Designing a nanobody against a Helicobacter STAS domain-containing protein

The target is a STAS domain-containing protein from an unclassified Helicobacter, or possibly one domain of it: MAHIEISQTPKNEPFIRCVGKVKTDDEFLEFKEKIRPTIQALKNTNGDKTIFIFLIDSYPISLPMIGYLLKLKENDGLDLKLYTNSIKLFGFFQTLELNEKIEISIKNL

The starting nanobody, numbered sequentially along its chain rather than by an antibody scheme: EVQLVESGGGLVQAGGSLRLSCVASGITVEKSILAWYRQPPGNERDWVATITRRNTLYADSVKGRFTVSRDNAKNTLYLQMNSLEPEDTATYYCWDMRYDIWGQGTLVTVSS

Structure prediction before any mutation:
Amino acid sequence: MAHIEISQTPKNEPFIRCVGKVKTDDEFLEFKEKIRPTIQALKNTNGDKTIFIFLIDSYPISLPMIGYLLKLKENDGLDLKLYTNSIKLFGFFQTLELNEKIEISIKNL
Amino acid sequence: EVQLVESGGGLVQAGGSLRLSCVASGITVEKSILAWYRQPPGNERDWVATITRRNTLYADSVKGRFTVSRDNAKNTLYLQMNSLEPEDTATYYCWDMRYDIWGQGTLVTVSS
Repeated sequence: MAHIEISQTPKNEPFIRCVGKVKTDDEFLEFKEKIRPTIQALKNTNGDKTIFIFLIDSYPISLPMIGYLLKLKENDGLDLKLYTNSIKLFGFFQTLELNEKIEISIKNL
Repeated sequence: EVQLVESGGGLVQAGGSLRLSCVASGITVEKSILAWYRQPPGNERDWVATITRRNTLYADSVKGRFTVSRDNAKNTLYLQMNSLEPEDTATYYCWDMRYDIWGQGTLVTVSS
């Protein structure tokens, strides 16, 4: 099960750390439920809708989880910025051609 | 509203072939990230294949036997299944990544 920590940047932008794999449907549903209040609050904000998600050691990752991230960006209009420490996850995004839709960067820590 | 409707399932002998169809509405298959999943009787759904604009990906268990394709004029996704084995018996679903929409499924039974 992934460990999820929610914090804020100095500019009060939500920062979500997801540590571990999100492979199964249950793991995805847990992730979705844990961040749902943060997502809903951000959607109700007037102005800046920037949100960061750091996917730490999160490969393998389920396609429904990736689809949810895409929904946040394209349907919900959030300015979603992804980080990952996983070269495999970063490469998987490239293979799915999602790097053109969602900003994703490699980051150690 | 996005809808996906699978068809083409049935009973086939081991070693046989079958082509499944997934007709989409509310999305354009050419621009979508779509996947085939299957659910064997009494088991969880397993990923089978994914298609994007330029790429296809396959589960190891089906590589070389299954091919995903699409017909943009009919807005339809296909799964060509060759060299079928009894372990391919499952309900097959198509799935759209962006909207998280599933079809109703089509049953494939492979007899020995």

All the structures and changes in binding described here come from computation, not from measurement.

Step 1. In the binder's CDR1 loop, Ile33 rests against the target's Leu98. What happens on changing isoleucine 33 to methionine? Result: Predicted affinity is lower, so the starting design remains the current lead. Met33 meets the target's Leu96 instead of Leu98. The flexible chain seems only to trade one hydrophobic contact for another, adding no polar bond.

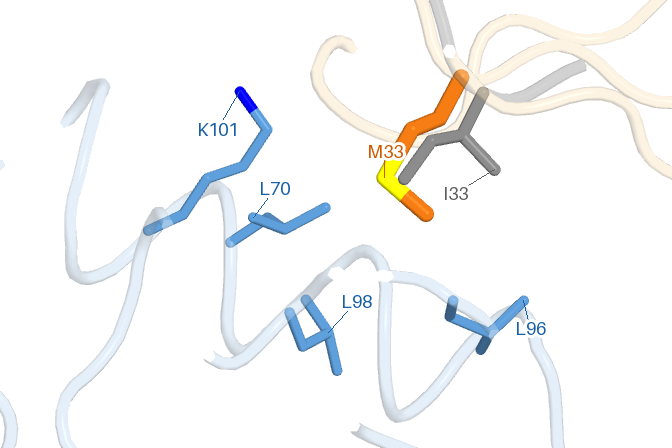
Isoleucine 33 to methionine, with the old side chain in gray, the new one in orange and the target's Leu70, Leu96, Leu98 and Lys101 in blue. Throughout, dashed lines are the polar contacts of just the one model drawn; the text goes by what most predictions agree on, which may be fewer bonds.

Step 2. The binder's Arg53, in CDR2, only grazes the target's Glu97. How does swapping arginine 53 to leucine affect the complex? Result: The swap is computed to be unfavorable and is dropped. Leu53 makes a backbone hydrogen bond to that glutamate, so the contacts do not explain the decline.

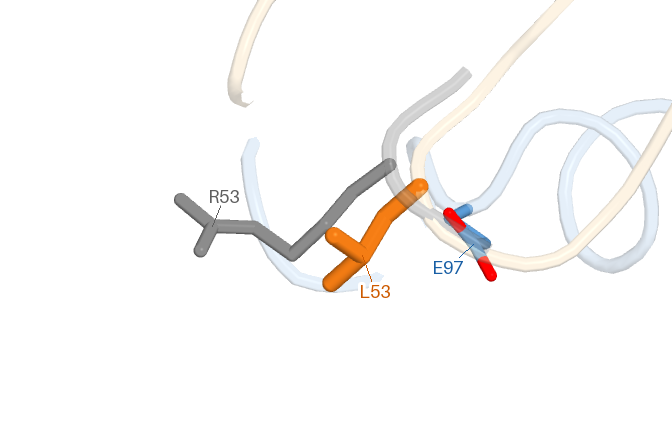
Arginine 53 to leucine, beside the target's Glu97.

Step 3. Also in CDR2, Thr52 lies against the target's Leu96 and hydrogen-bonds to its Glu97. What follows from changing threonine 52 to aspartate? Result: The modelled interface deteriorates sharply, and the binder can no longer be placed reliably. Aspartate probably suits neither partner, since its negative charge would repel the glutamate and be costly to bury against the leucine. Threonine stays.

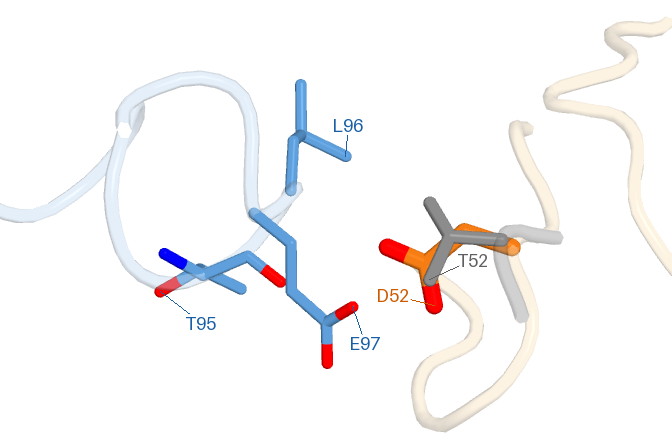
Threonine 52 to aspartate, with the target's Thr95, Leu96 and Glu97.

Step 4. Thr50 of CDR2 has only faint contact with the target's Leu63 and Leu96. What does the longer reach of threonine 50 to arginine do? Result: It is predicted to impair binding severely, leaving the binder's position uncertain, and is rejected. A long, charged chain likely finds neither room nor a partner between these leucines.

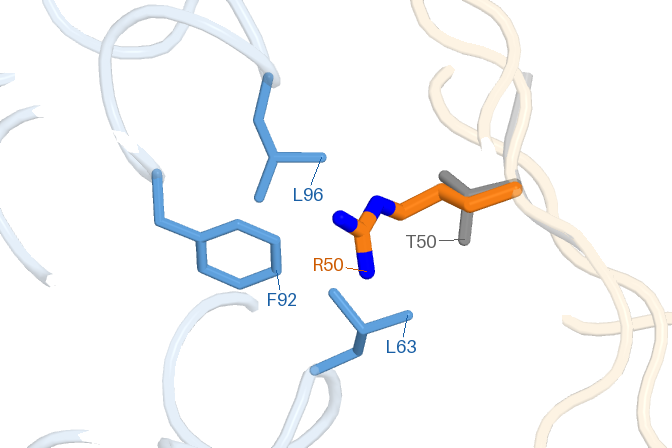
Threonine 50 to arginine, laid onto the earlier design's pose near the target's Leu63, Phe92 and Leu96.

Step 5. Arg54 of CDR2 lies along the target's Glu97, forming a salt bridge and a backbone hydrogen bond with it. How does the swap of arginine 54 to isoleucine fare? Result: Predicted affinity is lower, and the current lead stands. Ile54 keeps the packing and the backbone bond but cannot form a salt bridge, which suggests that the charge pairing contributes.

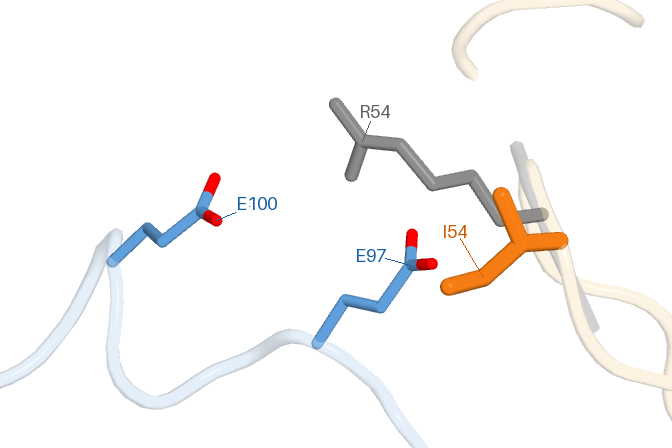
Arginine 54 to isoleucine, with the target's Glu97 and Glu100.

Step 6. In CDR3, Arg98 leans on the target's Glu74, forms a salt bridge with it and hydrogen-bonds to the neighboring Asn75. What comes of changing arginine 98 to glutamine? Result: The modelled interface improves, and this design becomes the current lead. Gln98 gives up the salt bridge, keeps the hydrogen bond and nestles against the target's Leu70, Glu74 and Asn75. Close fit may matter more here than charge. Elsewhere, the binder's Lys31 gains a backbone hydrogen bond to the target's Lys101, while Ile33 slips off the target's Leu98.

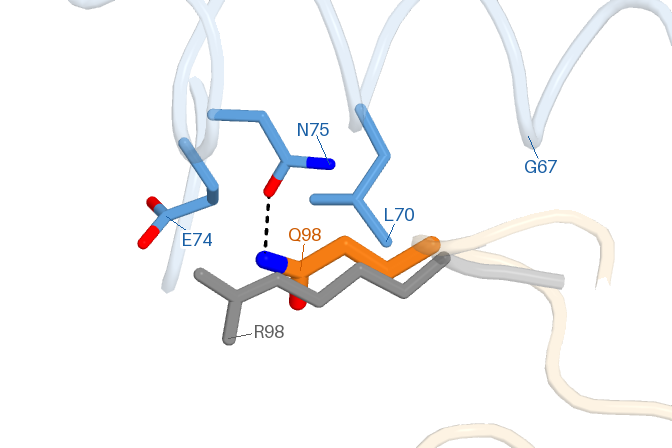
Arginine 98 to glutamine, among the target's Gly67, Leu70, Glu74 and Asn75.

Step 7. With Gln98 in place, the binder's Arg53 has a backbone hydrogen bond to the target's Glu97. What does arginine 53 to leucine do in this setting? Result: It is predicted to impair binding and is set aside. Leu53 keeps the backbone bond. The binder's Ile33 regains the target's Leu98, and Lys31 loses its bond to the target's Lys101, an exchange that offers no clear explanation.

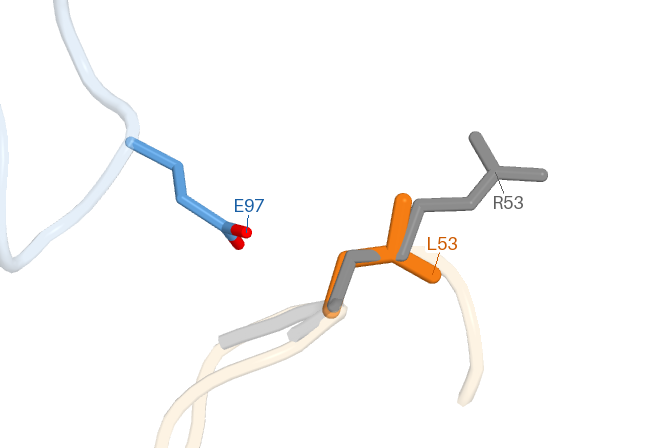
Arginine 53 to leucine in the Gln98 design, beside the target's Glu97.

Step 8. In the current lead, the binder's Ile33 just brushes the target's Leu70 and Leu96. What is the effect of isoleucine 33 to tyrosine? Result: Predicted affinity is higher, and the swap is carried forward. Tyr33 presses against the target's Leu70, Leu96 and Lys101 and hydrogen-bonds to the backbone of its Leu96, Glu97 and Leu98. The ring appears to fill a hydrophobic space while delivering its hydroxyl to the main chain. The binder's Leu57 also gains contact with the target's Leu96, though Lys31 loses its backbone bond.

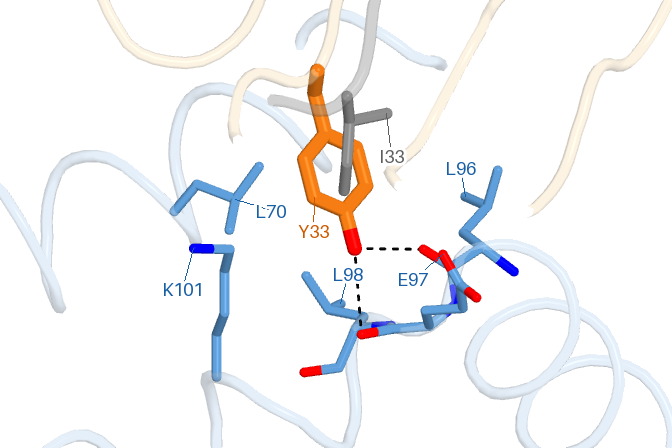
Isoleucine 33 to tyrosine, with the target's Leu70, Leu96, Glu97, Leu98 and Lys101.

Step 9. The binder's Tyr33 now combines ring packing with hydrogen bonds to the target's backbone. What happens when tyrosine 33 to phenylalanine removes only the hydroxyl? Result: Predicted affinity is far lower, so tyrosine stays. Phe33 keeps the ring's contacts and adds the target's Leu98, but the hydrogen bonds vanish. This points to the hydroxyl as central to tyrosine's advantage.

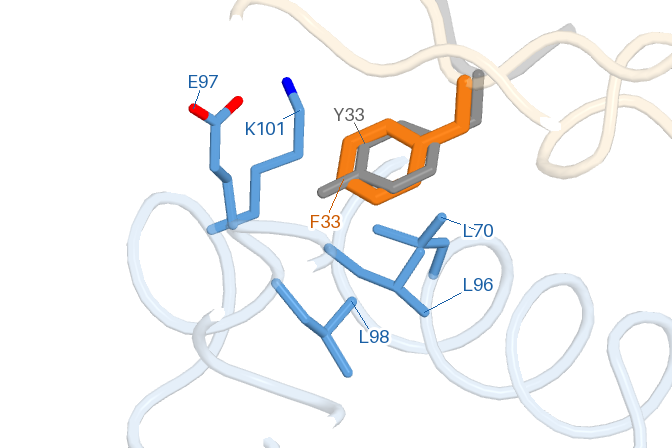
Tyrosine 33 to phenylalanine, with the target's Leu70, Leu96, Glu97, Leu98 and Lys101.

Step 10. Met97 of CDR3 covers Leu63, Ile66 and Gly67 on a target helix. How does that patch respond to methionine 97 to phenylalanine? Result: The swap is computed to be favorable and joins the current lead. Phe97 touches the same residues, so any advantage presumably lies in the fit. Glycine has no side chain and leaves a shallow hollow in a helix, which a flat, rigid ring of this size may fill well.

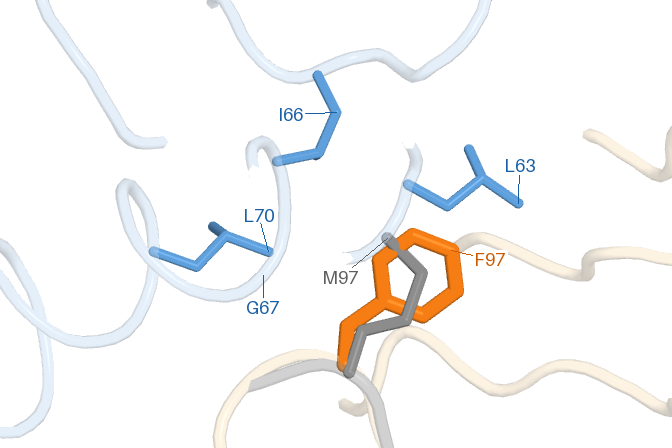
Methionine 97 to phenylalanine, against the target's Leu63, Ile66, Gly67 and Leu70.

Step 11. The binder's Gln98 sits against the target's Leu70, Glu74 and Asn75 and hydrogen-bonds to the last. What does shortening it by one carbon, glutamine 98 to asparagine, bring about? Result: The modelled interface deteriorates greatly, and glutamine is retained. Asn98 only skims the target's Gly67, Leu70, Lys71 and Asn75, with no hydrogen bond, and Tyr33 loses its bond to the backbone of the target's Leu98. The amide apparently needs glutamine's reach.

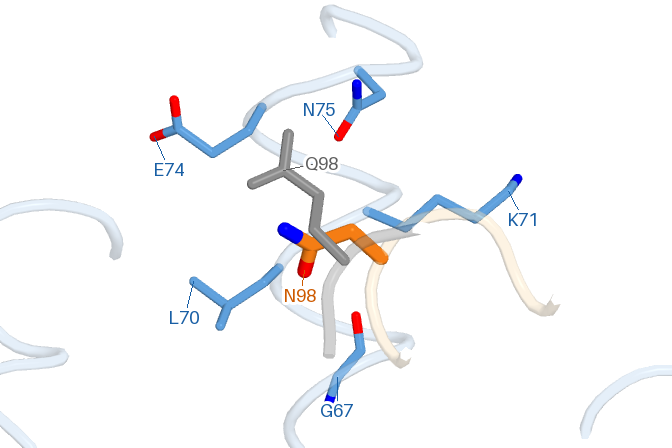
Glutamine 98 to asparagine, near the target's Gly67, Leu70, Lys71, Glu74 and Asn75.

Step 12. The binder's Arg54 still packs and bonds with the target's Glu97, and now has a salt bridge to Glu100 too. Where does arginine 54 to tyrosine lead? Result: The swap is computed to be strongly unfavorable and is discarded. Like isoleucine, Tyr54 preserves the packing and backbone bond but forms no salt bridge. This acidic spot seems to call for a positive charge.

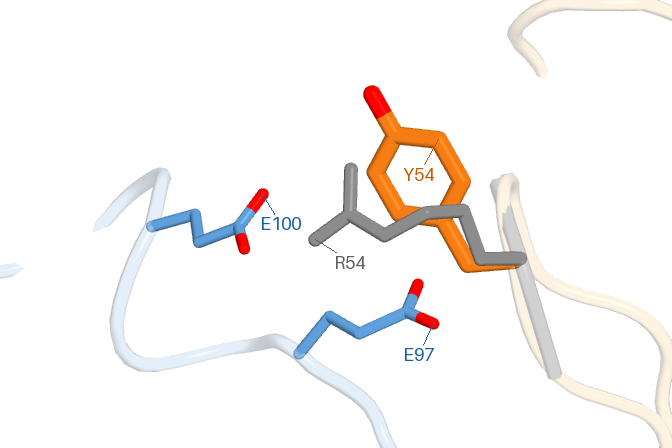
Arginine 54 to tyrosine, with the target's Glu97 and Glu100.

Step 13. Tyr99 of CDR3 rests on the target's Asn75. What difference does the larger ring of tyrosine 99 to tryptophan make? Result: Predicted affinity is about the same, and the current lead keeps tyrosine. Trp99 touches the same asparagine, to which the binder's Gln98 adds a backbone hydrogen bond. The extra ring surface seems to find nothing more to cover.

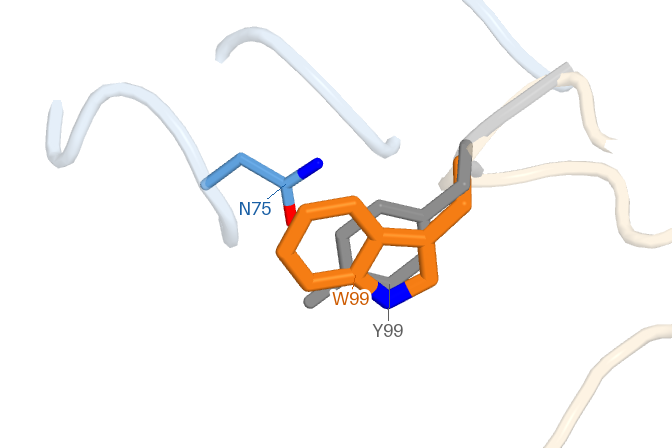
Tyrosine 99 to tryptophan, beside the target's Asn75.

Step 14. The binder's Thr50 remains at the fringe of the target's Leu63 and Leu96. How does threonine 50 to lysine, a slimmer chain than arginine, turn out? Result: Predicted affinity is much lower, with no dependable model of the complex, so threonine remains. As with arginine, length and charge probably clash with these hydrophobic surroundings.

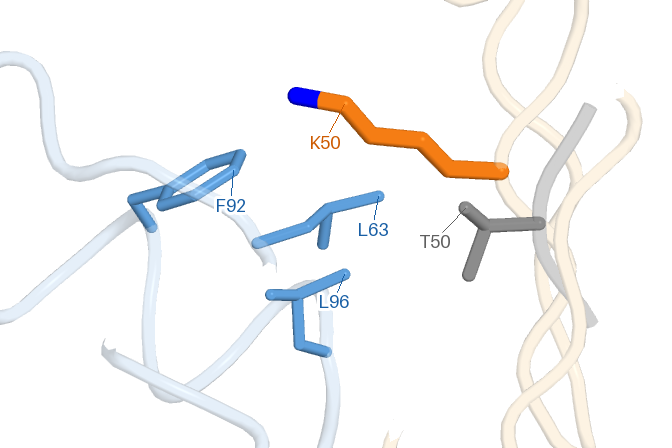
Threonine 50 to lysine, near the target's Leu63, Phe92 and Leu96.

Step 15. The binder's Arg53 engages the target's Glu97 through a backbone hydrogen bond. What results from arginine 53 to lysine, which keeps the charge? Result: Predicted binding is essentially unchanged, and the swap is not adopted. Lys53 makes the same bond, as one might expect of a main-chain contact, while the binder's Gln98 loses touch with the target's Leu70.

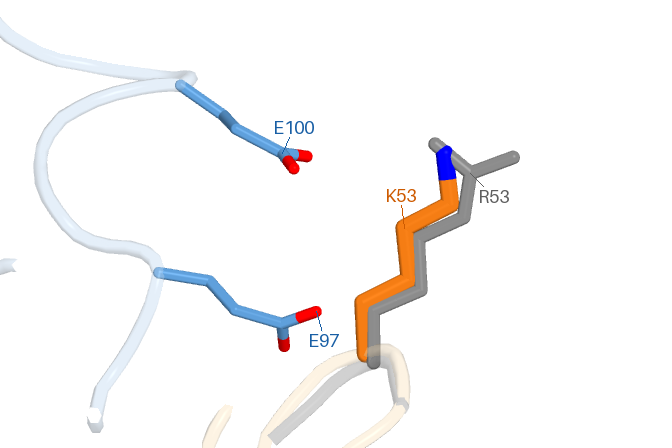
Arginine 53 to lysine, with the target's Glu97 and Glu100.

Step 16. Leu57 of CDR2 lies across the target's Thr95 and Leu96. What is the consequence of trimming leucine 57 to alanine? Result: This is predicted to impair binding greatly, and leucine is kept. Ala57 holds no lasting contact with the target. Its methyl group is likely too short to shield this patch from water.

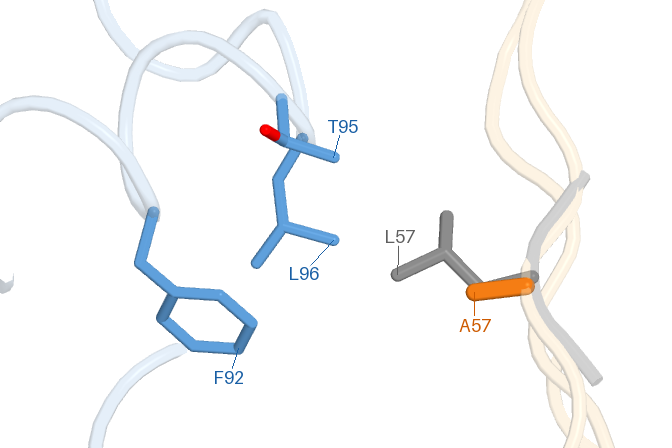
Leucine 57 to alanine, with the target's Phe92, Thr95 and Leu96.

Step 17. The binder's Phe97 lies over the target's Leu63, Ile66 and Gly67. What does enlarging phenylalanine 97 to tryptophan do? Result: The modelled interface deteriorates markedly, so the current lead is unchanged. Trp97 keeps the first two contacts but leaves the target's Gly67 for Leu96, suggesting that the double ring outgrows the hollow. Tyr33 gains contact with the target's Leu98, and the binder's Asn55 a hydrogen bond to the target's Glu97, without making up the difference.

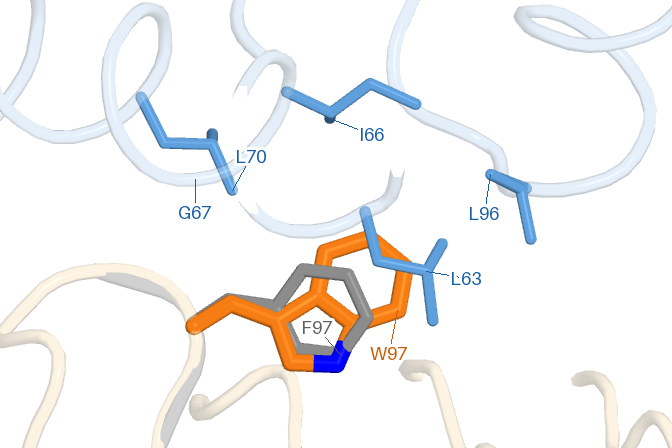
Phenylalanine 97 to tryptophan, among the target's Leu63, Ile66, Gly67, Leu70 and Leu96.

Step 18. The binder's Tyr33 contacts the target's Leu70, Leu96 and Lys101 and bonds to the nearby backbone. How does the complex take tyrosine 33 to glycine? Result: The swap is computed to be highly unfavorable, yielding no trustworthy placement of the binder, and is abandoned. Losing both ring and hydroxyl probably removes an anchor, and glycine may also loosen the loop.

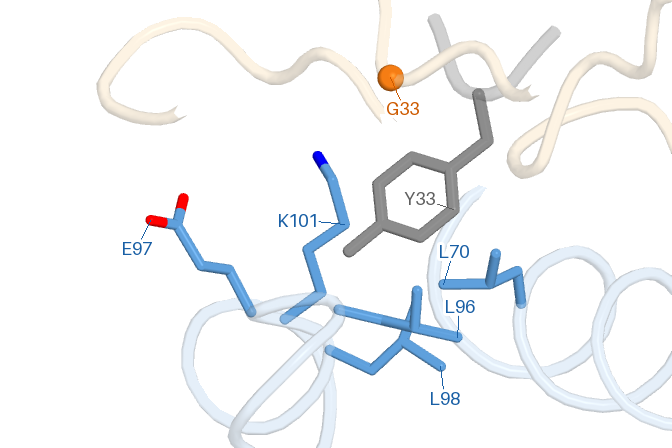
Tyrosine 33 to glycine, with the target's Leu70, Leu96, Glu97, Leu98 and Lys101.

Step 19. The binder's Arg53 still has just its backbone hydrogen bond to the target's Glu97. What does arginine 53 to leucine do alongside Tyr33, Phe97 and Gln98? Result: It is predicted to improve binding and gives a new current lead. Leu53 keeps the bond and now settles against the target's Glu97 and Glu100. The binder's Asn55 gains packing and a backbone hydrogen bond with that Glu97, and Gln98 a backbone bond to the target's Asn75. Since this swap was computed to be unfavorable in steps 2 and 7, the intervening changes may have positioned the loop so that leucine can pack.

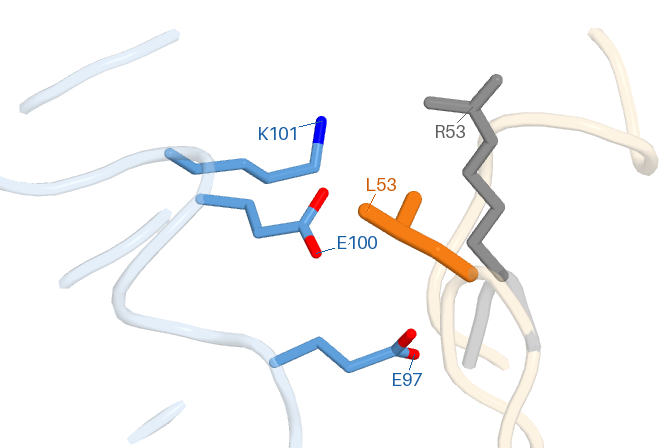
Arginine 53 to leucine, with the target's Glu97, Glu100 and Lys101.

The best design overall carries isoleucine 33 to tyrosine, arginine 53 to leucine, methionine 97 to phenylalanine and arginine 98 to glutamine. Its interface is modelled with confidence, and its predicted affinity is far higher than the starting design's.

Its sequence is: EVQLVESGGGLVQAGGSLRLSCVASGITVEKSYLAWYRQPPGNERDWVATITLRNTLYADSVKGRFTVSRDNAKNTLYLQMNSLEPEDTATYYCWDFQYDIWGQGTLVTVSS

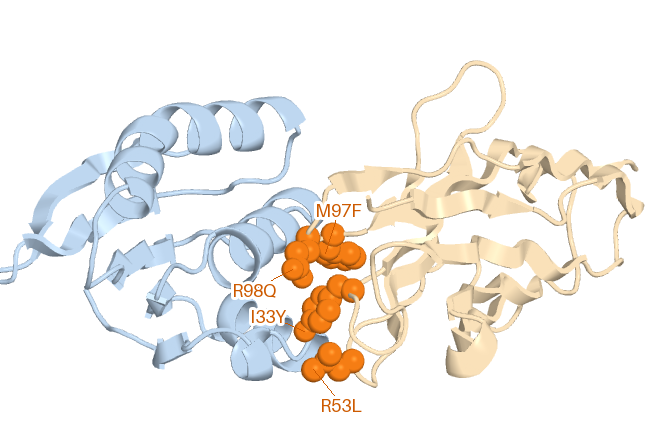
The whole final complex, with the target in pale blue, the binder in pale orange and the side chains that differ from the start as orange spheres.

What does this target want from a binder? On its hydrophobic helical surface, the predictions favor tyrosine at binder position 33, whose hydroxyl reaches the target's backbone, phenylalanine at 97 and leucine at 57. The binder's Trp47 and Trp95 also contact the target's Leu63, but neither was varied.

Around the target's Glu97 and Glu100, the predictions favor threonine at binder position 52, a positively charged arginine at 54 and, only with the other swaps present, leucine at 53. Near the target's Asn75, they favor the length and amide of glutamine at binder position 98, while either tyrosine or tryptophan serves at 99.

In the binder, they argue against long, charged chains at 50, an acid at 52, losing the charge at 54 or the hydroxyl at 33, shortening Leu57 or Gln98, and enlarging the ring at 97.